Client: The site I care about has a tyrosine on a loop, flanked by an asparagine and an arginine. The target is a DUF2188 domain-containing protein from Bacillaceae: MSRMIVTVKRGKKWANILDGNYRSSSTHLTQQDAIEVAKNRAQQKGYEHVIYRKDGTIREVNKYLPLTIQK

My starting antibody Fv, numbered sequentially along each chain, is: VH: EVQLVQSGAEVKKPGESLKISCKGSGYTFTDYYIGWVRQMPGKGLEWMGVIYAGDSDTRYSPSFQGQVTISADKSISTAYLQWSSLKASDTAMYYCAREHEESEDSDGYGDTDVWGKGTTVTVSS VL: QSVLTQPPSASGTPGQRVTISCSGSSSKIEYLSIYWYQQLPGTAPKLFIYRNDNRPSGVPDRFSGSKSGTSASLAISGLRSEDEADYYCAALDVATDIRVFGTGTKVTVL

Backbone model:
């Protein structure tokens, strides 16, 4: 059930990556833009959202219930 | 039907260059990552790096950054691992692998990994 | 490069259950997906477990994976002589965008 989506720096951009994949699901110029997109996806799917700092440490971890459960 | 065919065994001397190949067939080569894995005699697996065949996006392990070059020629569905100057410590088995694919919609059960049979590289004086 | 540490060996008799641990040097493994590979002698590795506890088609259900906190485990129930192999855990280190293999465990069937 709890898959993860990860927000992490990739070169000069920020990427959202579904766990287990190398390929980004989306890329953004700022961490904030990346976080907003990944948060919406995680809320929709009930993913865990792991946000990294540019130095590779974990900034925060958010757990979401799927929309069907939230209603 | 999905196969990765690696080039034959190599016996080289220190200081020589080498380029080994990994040819994919039975799938759309440009849709997958190809990874390279070293296994020194009697030792474990070491991930060296990966290339996305579609756009040549290439990622290296820090241990191998600057030590090898990973490349691909999508017109012939082939990935390469290359040294400009071999060392005796490069003696190893080298595998290429098409990385497994995970899907959001199919319960994450995408295409499984596919490995070549390996290329033995021996570097000695 | 991050290190995933495994015991160097494990053994059992046919029918027994063998477990292999995989641990990282930090809490990062808690937020990483763990993969397990079998390498039979003289052959290329093969994916046996993906995303902590899932089996690809064709892998026997006596192989199972789990993860708790900072440690992951591969369990082989009903051990058979054909299970004698080297086993490696692995993860994709999302901070560096590279895959990391564990140190490997040789499983011997007695």
């Amino acid at each position: 059930m709890s898959r993860m989506i990860v927000t992490v720096k990739r070169g000069k951009k920020w990427a959202n990556i579904l766990d287990g994949n190398y390929r980004s699901s989306s890329t953004h110029l700022t961490q904030q833009d990346a976080i907003e997109v990944a948060k919406n996806r995680a809320q929709q799917k009930g993913y865990e959202h792991v946000i990294y700092r540019k130095d590779g440490t974990i900034r925060e971890v958010n757990k979401y219930l799927p929309l069907t459960i939230q209603k | 039907e999905v196969q990765l065919v690696q080039s034959g065994a190599e016996v080289k001397k220190p200081g020589e260059s080498l380029k080994i190949s990994c040819k994919g067939s039975g799938y759309t080569f440009t849709d997958y990552y190809i990874g390279w894995v070293r296994q020194m005699p009697g030792k474990g697996l070491e991930w060296m790096g990966v290339i996305y065949a579609g756009d040549s996006d290439t990622r290296y392990s820090p241990s191998f950054q600057g030590q090898v070059t990973i490349s691909a020629d999508k017109s012939i569905s082939t990935a390469y691992l290359q040294w400009s100057s071999l060392k005796a410590s490069d003696t190893a088995m080298y595998y290429c692998a098409r990385e497994h694919e995970e899907s959001e919609d199919s319960d994450g059960y995408g295409d499984t990994d596919v490995w070549g049979k390996g290329t033995t590289v021996t570097v000695s004086s | 490069q991050s290190v995933l540490t495994q015991p160097p060996s494990a053994s059992g008799t046919p029918g027994q259950r063998v477990t292999i641990s995989c641990s990282g040097s930090s809490s990062k493994i808690e937020y990483l997906s763990i993969y397990w590979y079998q390498q039979l002698p003289g052959t290329a590795p093969k994916l046996f477990i993906y995303r902590n506890d899932n089996r690809p088609s064709g892998v026997p259900d006596r192989f199972s994976g789990s993860k708790s906190g900072t440690s992951a485990s591969l369990a082989i129930s009903g051990l058979r002589s054909e299970d004698e192999a080297d086993y490696y855990c692995a993860a994709l280190d999302v901070a560096t965008d590279i895959r990391v293999f564990g140190t490997g465990t040789k499983v011997t069937v007695l």

Consultant: That is the target's Tyr22. Every structure and binding effect here comes from computational prediction, not measurement.

Client: Would heavy E101D + light I98L outcompete the starting design?

Consultant: Yes, it is predicted to, and both substitutions carry forward. In CDR-H3, Glu101 has no steady contact, whereas the shorter Asp101 rests against target Asn21 and Tyr22 and hydrogen-bonds to the backbone of Tyr22 and Arg23. Neighbouring heavy Glu102 also engages target Arg3. Light 98 makes no lasting contact either way, so Asp101 is the likelier cause.

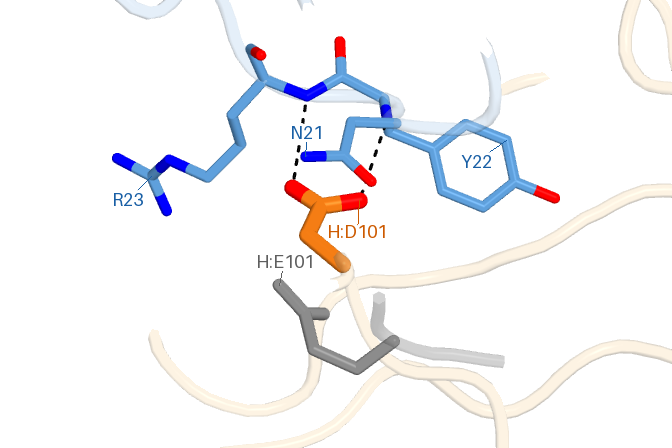
Heavy E101D beside Asn21, Tyr22 and Arg23, with the old side chain gray, the new orange and the target blue. Dashes in these pictures mark polar contacts in a single prediction; only those that persist from model to model count as bonds in the text.

Client: Heavy D101S + heavy E104D binds about as well as the best design so far: true or false?

Consultant: False; predicted binding is far worse. Ser101 gives up the backbone hydrogen bonds. Further along CDR-H3, Glu104 lies against target Leu18, salt-bridges Arg41 and hydrogen-bonds Tyr47, while Asp104 only grazes Arg41. Shortening both side chains seems to release two anchors together.

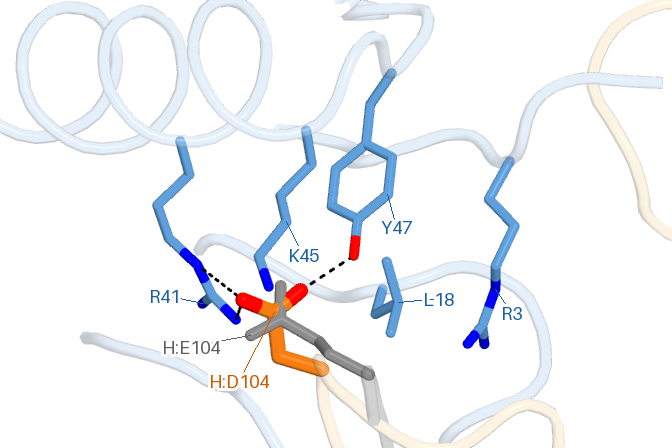
Heavy E104D near target Leu18, Arg41 and Tyr47.

Client: Give me a call on heavy D101E + light L32T: keep, cut or indifferent?

Consultant: Cut; modelled binding worsens. Glu101 keeps the backbone hydrogen bonds this time but stops packing on target Tyr22, and heavy Glu102 leaves Arg3. The longer acid may fit less snugly. Light 32, in CDR-L1, brushes target Met4 with either side chain.

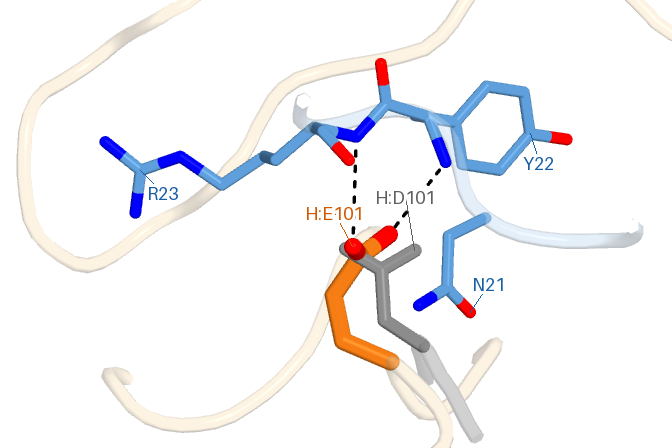
Heavy D101E beside target Asn21, Tyr22 and Arg23.

Client: Could heavy D101Q + light L32V cost the binder some grip?

Consultant: Yes, the predicted grip loosens. Gln101, longer and neutral, skims target Asn21 and Arg23 without the backbone hydrogen bonds, which a carboxylate is well suited to accept. Light Val32 stays peripheral.

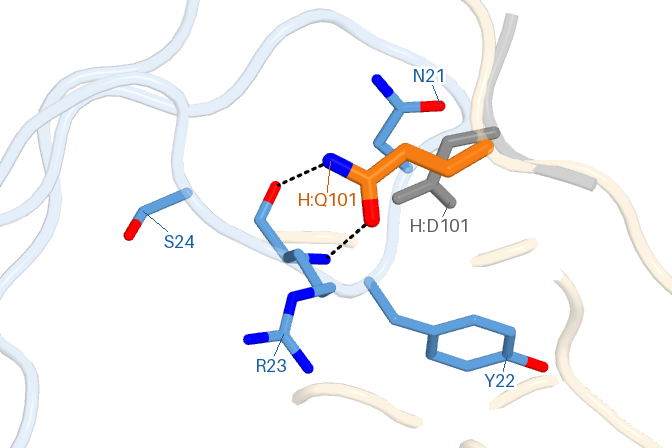
Heavy D101Q along target Asn21 to Ser24.

Client: Would heavy D101I + light Y35F outcompete the best design so far?

Consultant: No, it would be expected to lose. Isoleucine's side chain cannot hydrogen-bond to the target loop, and light Phe35 drops the tyrosine's faint contact with target Gly20. Heavy Glu99 also loses its hydrogen bond to Tyr22.

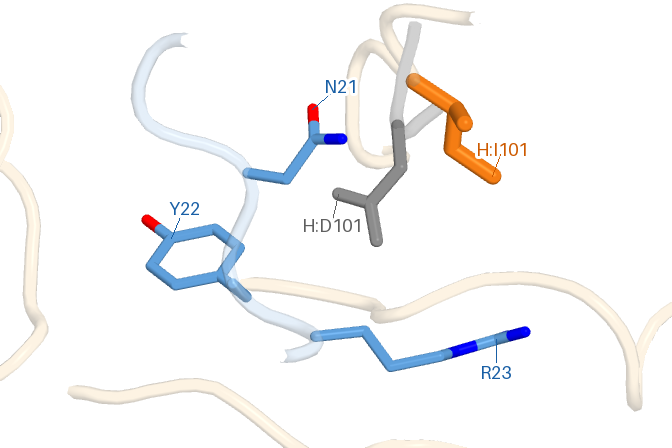
Heavy D101I beside target Asn21, Tyr22 and Arg23.

Client: I claim heavy E102M + light R99E binds about equally. True?

Consultant: False; it is computed to bind worse. Met102 retains a backbone hydrogen bond with target Asn21 but loses Arg3, which probably prefers an acidic neighbour. Light 99, in CDR-L3, hydrogen-bonds Tyr22 with either charge, though its reversal could still matter.

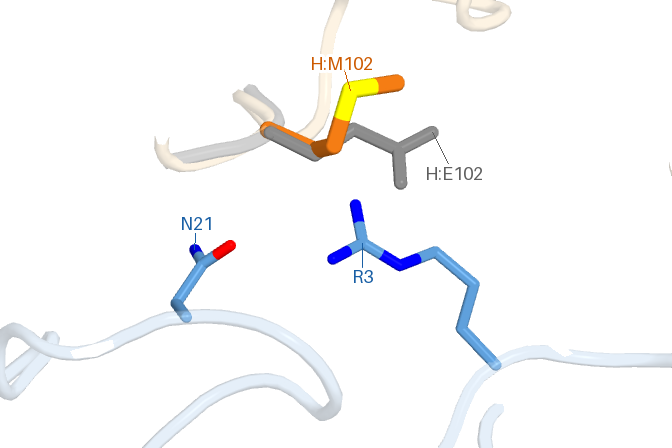
Heavy E102M near target Arg3 and Asn21.

Client: Your call on heavy D101V + heavy E104W?

Consultant: Cut; predicted binding falls. Val101 hardly reaches target Asn21. In a shifted pose, Trp104 lies against Ile5, Asn16, Ser25 and Arg41, without the glutamate's salt bridge or Tyr47 hydrogen bond. The added bulk apparently cannot repay the polar losses at both positions.

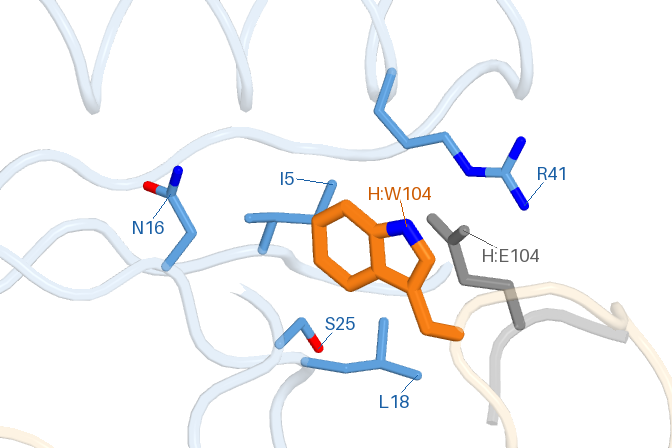
Heavy E104W among target Ile5, Asn16, Leu18, Ser25 and Arg41, with the old binder overlaid on the new pose.

Client: Could heavy E104D + light Y31R weaken the hold?

Consultant: Yes, the modelled hold weakens. Here Asp104 keeps target Arg41 and Tyr47 but loses Leu18. In CDR-L1, Tyr31 covers a hydrophobic patch of target Val50, Ile58 and Val61; Arg31 keeps only Val61 and salt-bridges Glu48. Lost nonpolar packing may outweigh that new pairing.

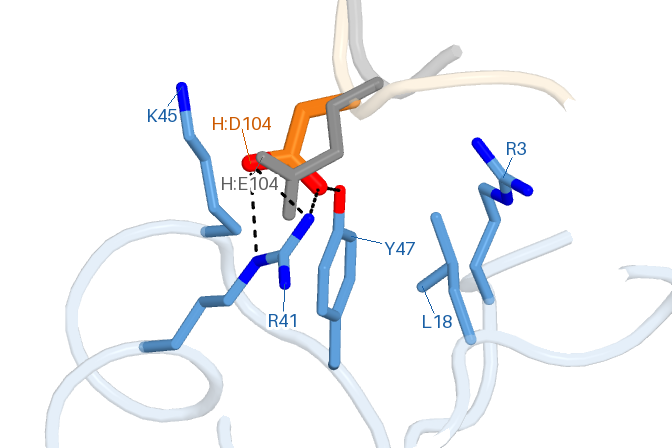
Heavy E104D near target Leu18, Arg41, Lys45 and Tyr47.

Client: Would heavy S103D + light D97I beat the best design so far?

Consultant: Yes, it is predicted to, and both substitutions carry forward. In CDR-L3, Asp97 salt-bridges target Arg10, whereas Ile97 packs against Arg10, Ile17 and Tyr22. Burying that surface plausibly offers more than the charge pair does. Heavy Asp103 loses the serine's backbone hydrogen bond to Arg3, though its charge may suit that arginine. Neither substitution appears alone, so the credit is uncertain.

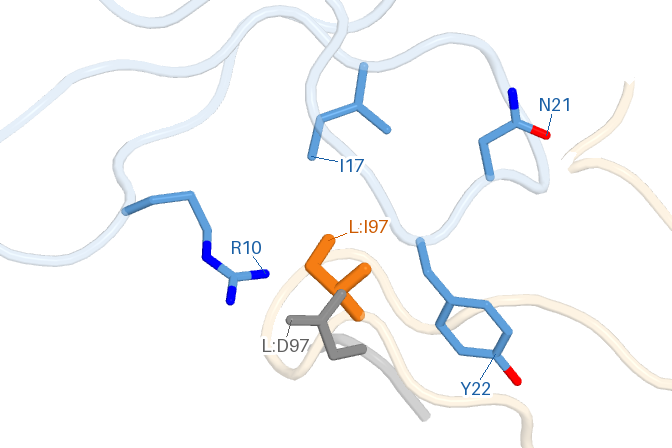
Light D97I among target Arg10, Ile17, Asn21 and Tyr22.

Client: True or false: heavy E102G + heavy E104I leaves binding about equal?

Consultant: False; expected binding is much worse. Gly102 lets go of target Arg3 and Asn21, and Ile104 touches Ser25 and Arg41 but cannot form a salt bridge. Light Leu92 and Ile97 also leave Tyr22, suggesting that the disruption spreads beyond CDR-H3.

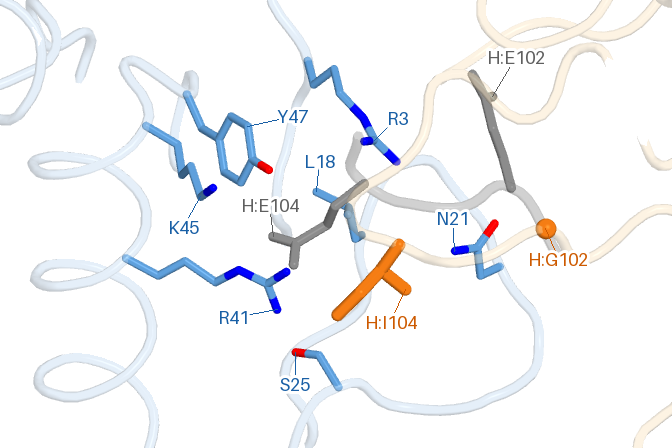
Heavy E102G + heavy E104I near target Arg3, Asn21, Arg41 and Tyr47.

Client: Keep, cut or indifferent on heavy Y52D + heavy D107S?

Consultant: Indifferent; predicted binding is flat, so neither is adopted. In CDR-H2, Tyr52 lies against target Arg23, and Asp52 salt-bridges it instead, seemingly an even trade. Heavy 107 has no steady contact either way.

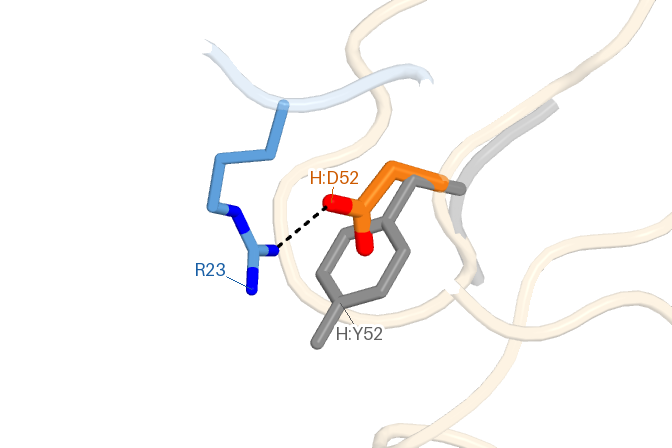
Heavy Y52D beside target Arg23.

Client: Could heavy Y52D + heavy G54V cost some grip?

Consultant: Yes, the computed grip slackens. Asp52 makes the same salt bridge, so suspicion falls on Val54, which only brushes target Arg23. The contacts don't explain the loss; CDR-H2 may need glycine's backbone freedom.

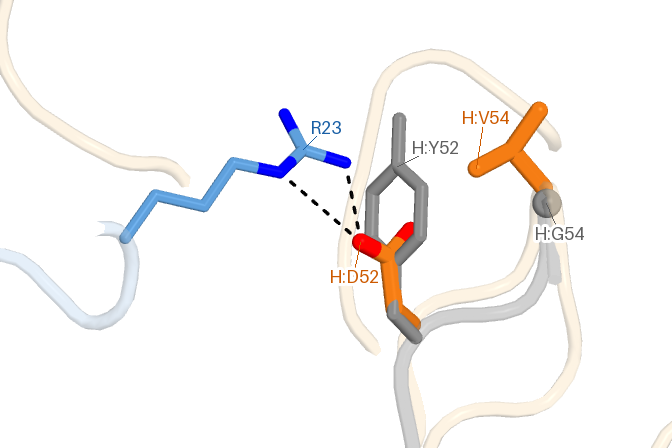
Heavy Y52D + heavy G54V beside target Arg23.

Client: Would light R51H + light I97W outcompete the best design so far?

Consultant: No, it is predicted to lose by a wide margin. In CDR-L2, His51 still packs on target Arg3 and removes a close pairing of positive charges. But Trp97 keeps only Arg10 and Ile17, and both it and light Leu92 lose Tyr22. The large ring may be too bulky there.

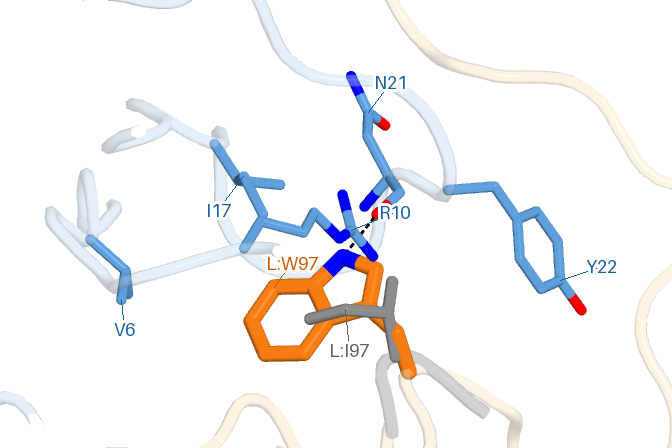
Light I97W near target Arg10, Ile17 and Tyr22.

Client: Light Y35T + light D53L binds about equally: true or false?

Consultant: False; modelled binding is weaker. Thr35 no longer reaches target Asp19 and Gly20, and light Ser33 loses its hydrogen bond to Asp19. In CDR-L2, Leu53 cannot reproduce the aspartate's hydrogen bond to the backbone of target Met1. Either loss could be responsible.

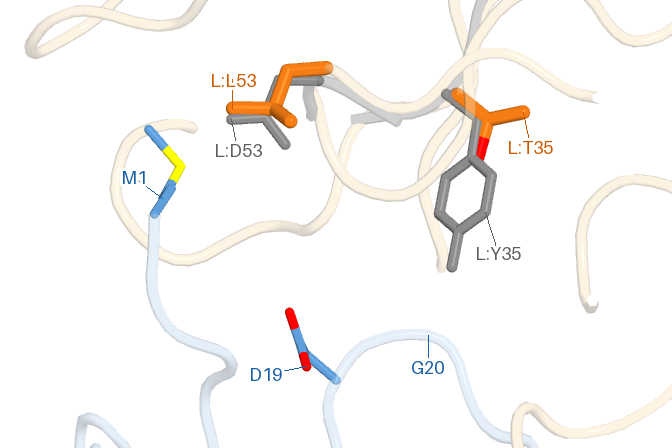
Light Y35T + light D53L near target Met1, Asp19 and Gly20.

Client: What's the call on light L32V + light I97V?

Consultant: Cut; expected binding declines. Val97, one carbon smaller, keeps target Tyr22 but loses Arg10 and Ile17, so it probably underfills the space. Val32 grazes Met4 as leucine does.

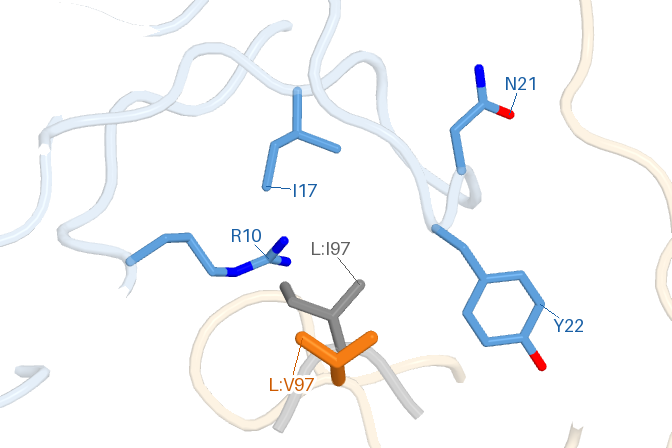
Light I97V near target Arg10, Ile17 and Tyr22.

Client: Could heavy D113L + light L92I loosen the grip?

Consultant: No, the predicted grip stays about as before, and neither is adopted. Heavy 113 makes no steady contact. In CDR-L3, Leu92 rests on target Gly20, Asn21 and Tyr22, while Ile92 keeps only Gly20. Heavy Glu102 leaves Arg3 too, so neither contact seems essential in itself.

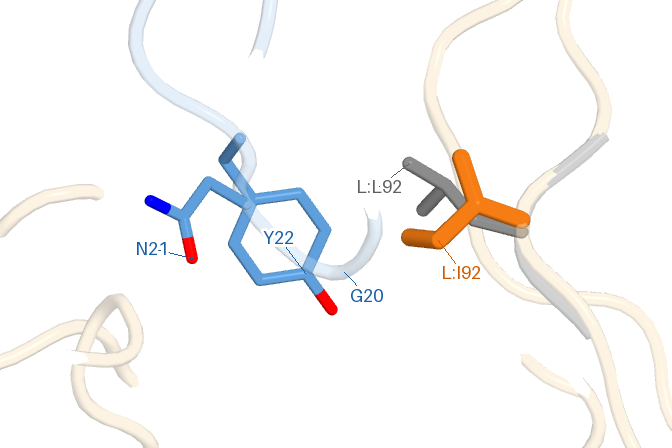
Light L92I beside target Gly20, Asn21 and Tyr22.

Client: Would light Y31D + light I97E outcompete the best design so far?

Consultant: No, it is computed to fall far behind. Asp31 hydrogen-bonds target Tyr52 and keeps Ile58, but abandons Met4, Val50 and Val61. Glu97 salt-bridges Arg10 but leaves Ile17 and Tyr22. Both trade nonpolar packing for charges, which are costly to pull out of water.

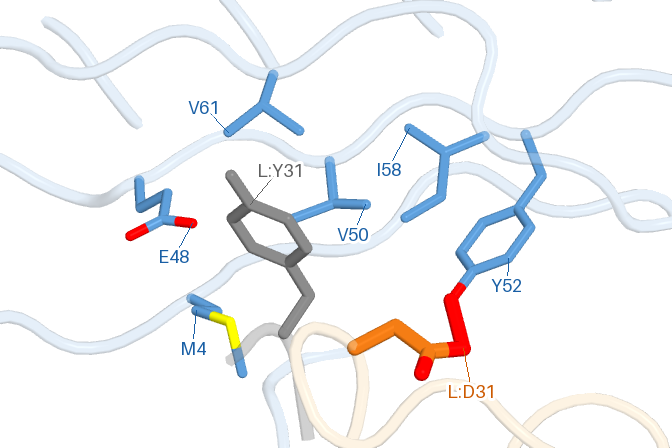
Light Y31D near target Met4, Val50, Tyr52, Ile58 and Val61.

Client: And heavy D101S + light S33N: about equal, true or false?

Consultant: False; predicted binding is far worse. In CDR-L1, Asn33 keeps the serine's hydrogen bond to target Asp19, though not its packing. Ser101 again loses the loop's backbone, and heavy Glu102 sits near the like-charged Asp19. Both steps with Ser101 fare very poorly, making it the likelier cause.

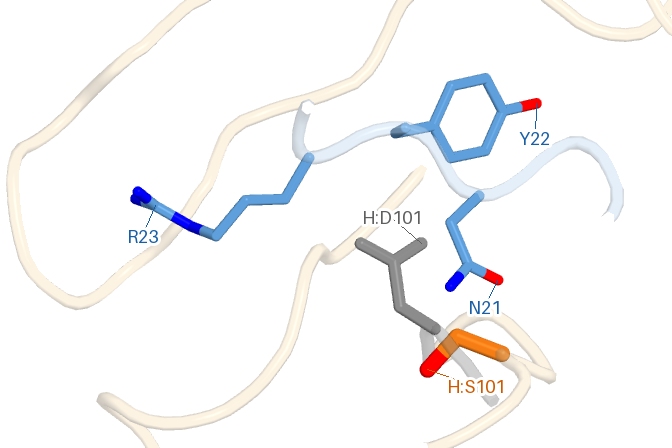
Heavy D101S beside target Asn21, Tyr22 and Arg23.

Client: Which design comes out best overall?

Consultant: The one carrying heavy E101D + heavy S103D + light D97I + light I98L. It is predicted to bind far better than the start, with moderate confidence in the modelled interface: VH: EVQLVQSGAEVKKPGESLKISCKGSGYTFTDYYIGWVRQMPGKGLEWMGVIYAGDSDTRYSPSFQGQVTISADKSISTAYLQWSSLKASDTAMYYCAREHDEDEDSDGYGDTDVWGKGTTVTVSS VL: QSVLTQPPSASGTPGQRVTISCSGSSSKIEYLSIYWYQQLPGTAPKLFIYRNDNRPSGVPDRFSGSKSGTSASLAISGLRSEDEADYYCAALDVATILRVFGTGTKVTVL

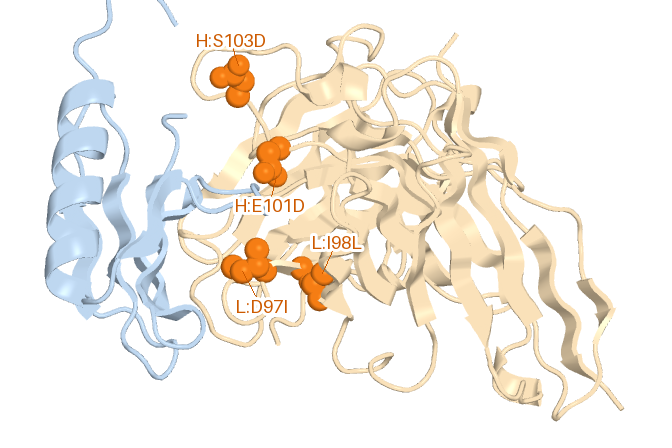
The whole final complex, target pale blue and binder pale orange, with side chains that differ from the start as orange spheres.

Client: So what does this target want from a binder?

Consultant: The predictions favor acidic side chains of the proper length on the heavy chain: Asp101 for the backbone of target Tyr22 and Arg23, Glu102 beside Arg3, and Glu104 reaching Leu18, Arg41 and Tyr47. On the light chain they favor nonpolar packing, with Tyr31 over target Val50, Ile58 and Val61, and a medium-sized Ile97 against Arg10, Ile17 and Tyr22. Heavy 52 appears to accept tyrosine or aspartate.

Since the substitutions come in pairs, individual effects are inferred. Still, the predictions argue against replacing heavy Asp101, shortening or neutralizing heavy Glu104, putting valine at heavy 54, resizing light Ile97, or placing a charge at light 31 or 97, even when it gains a salt bridge.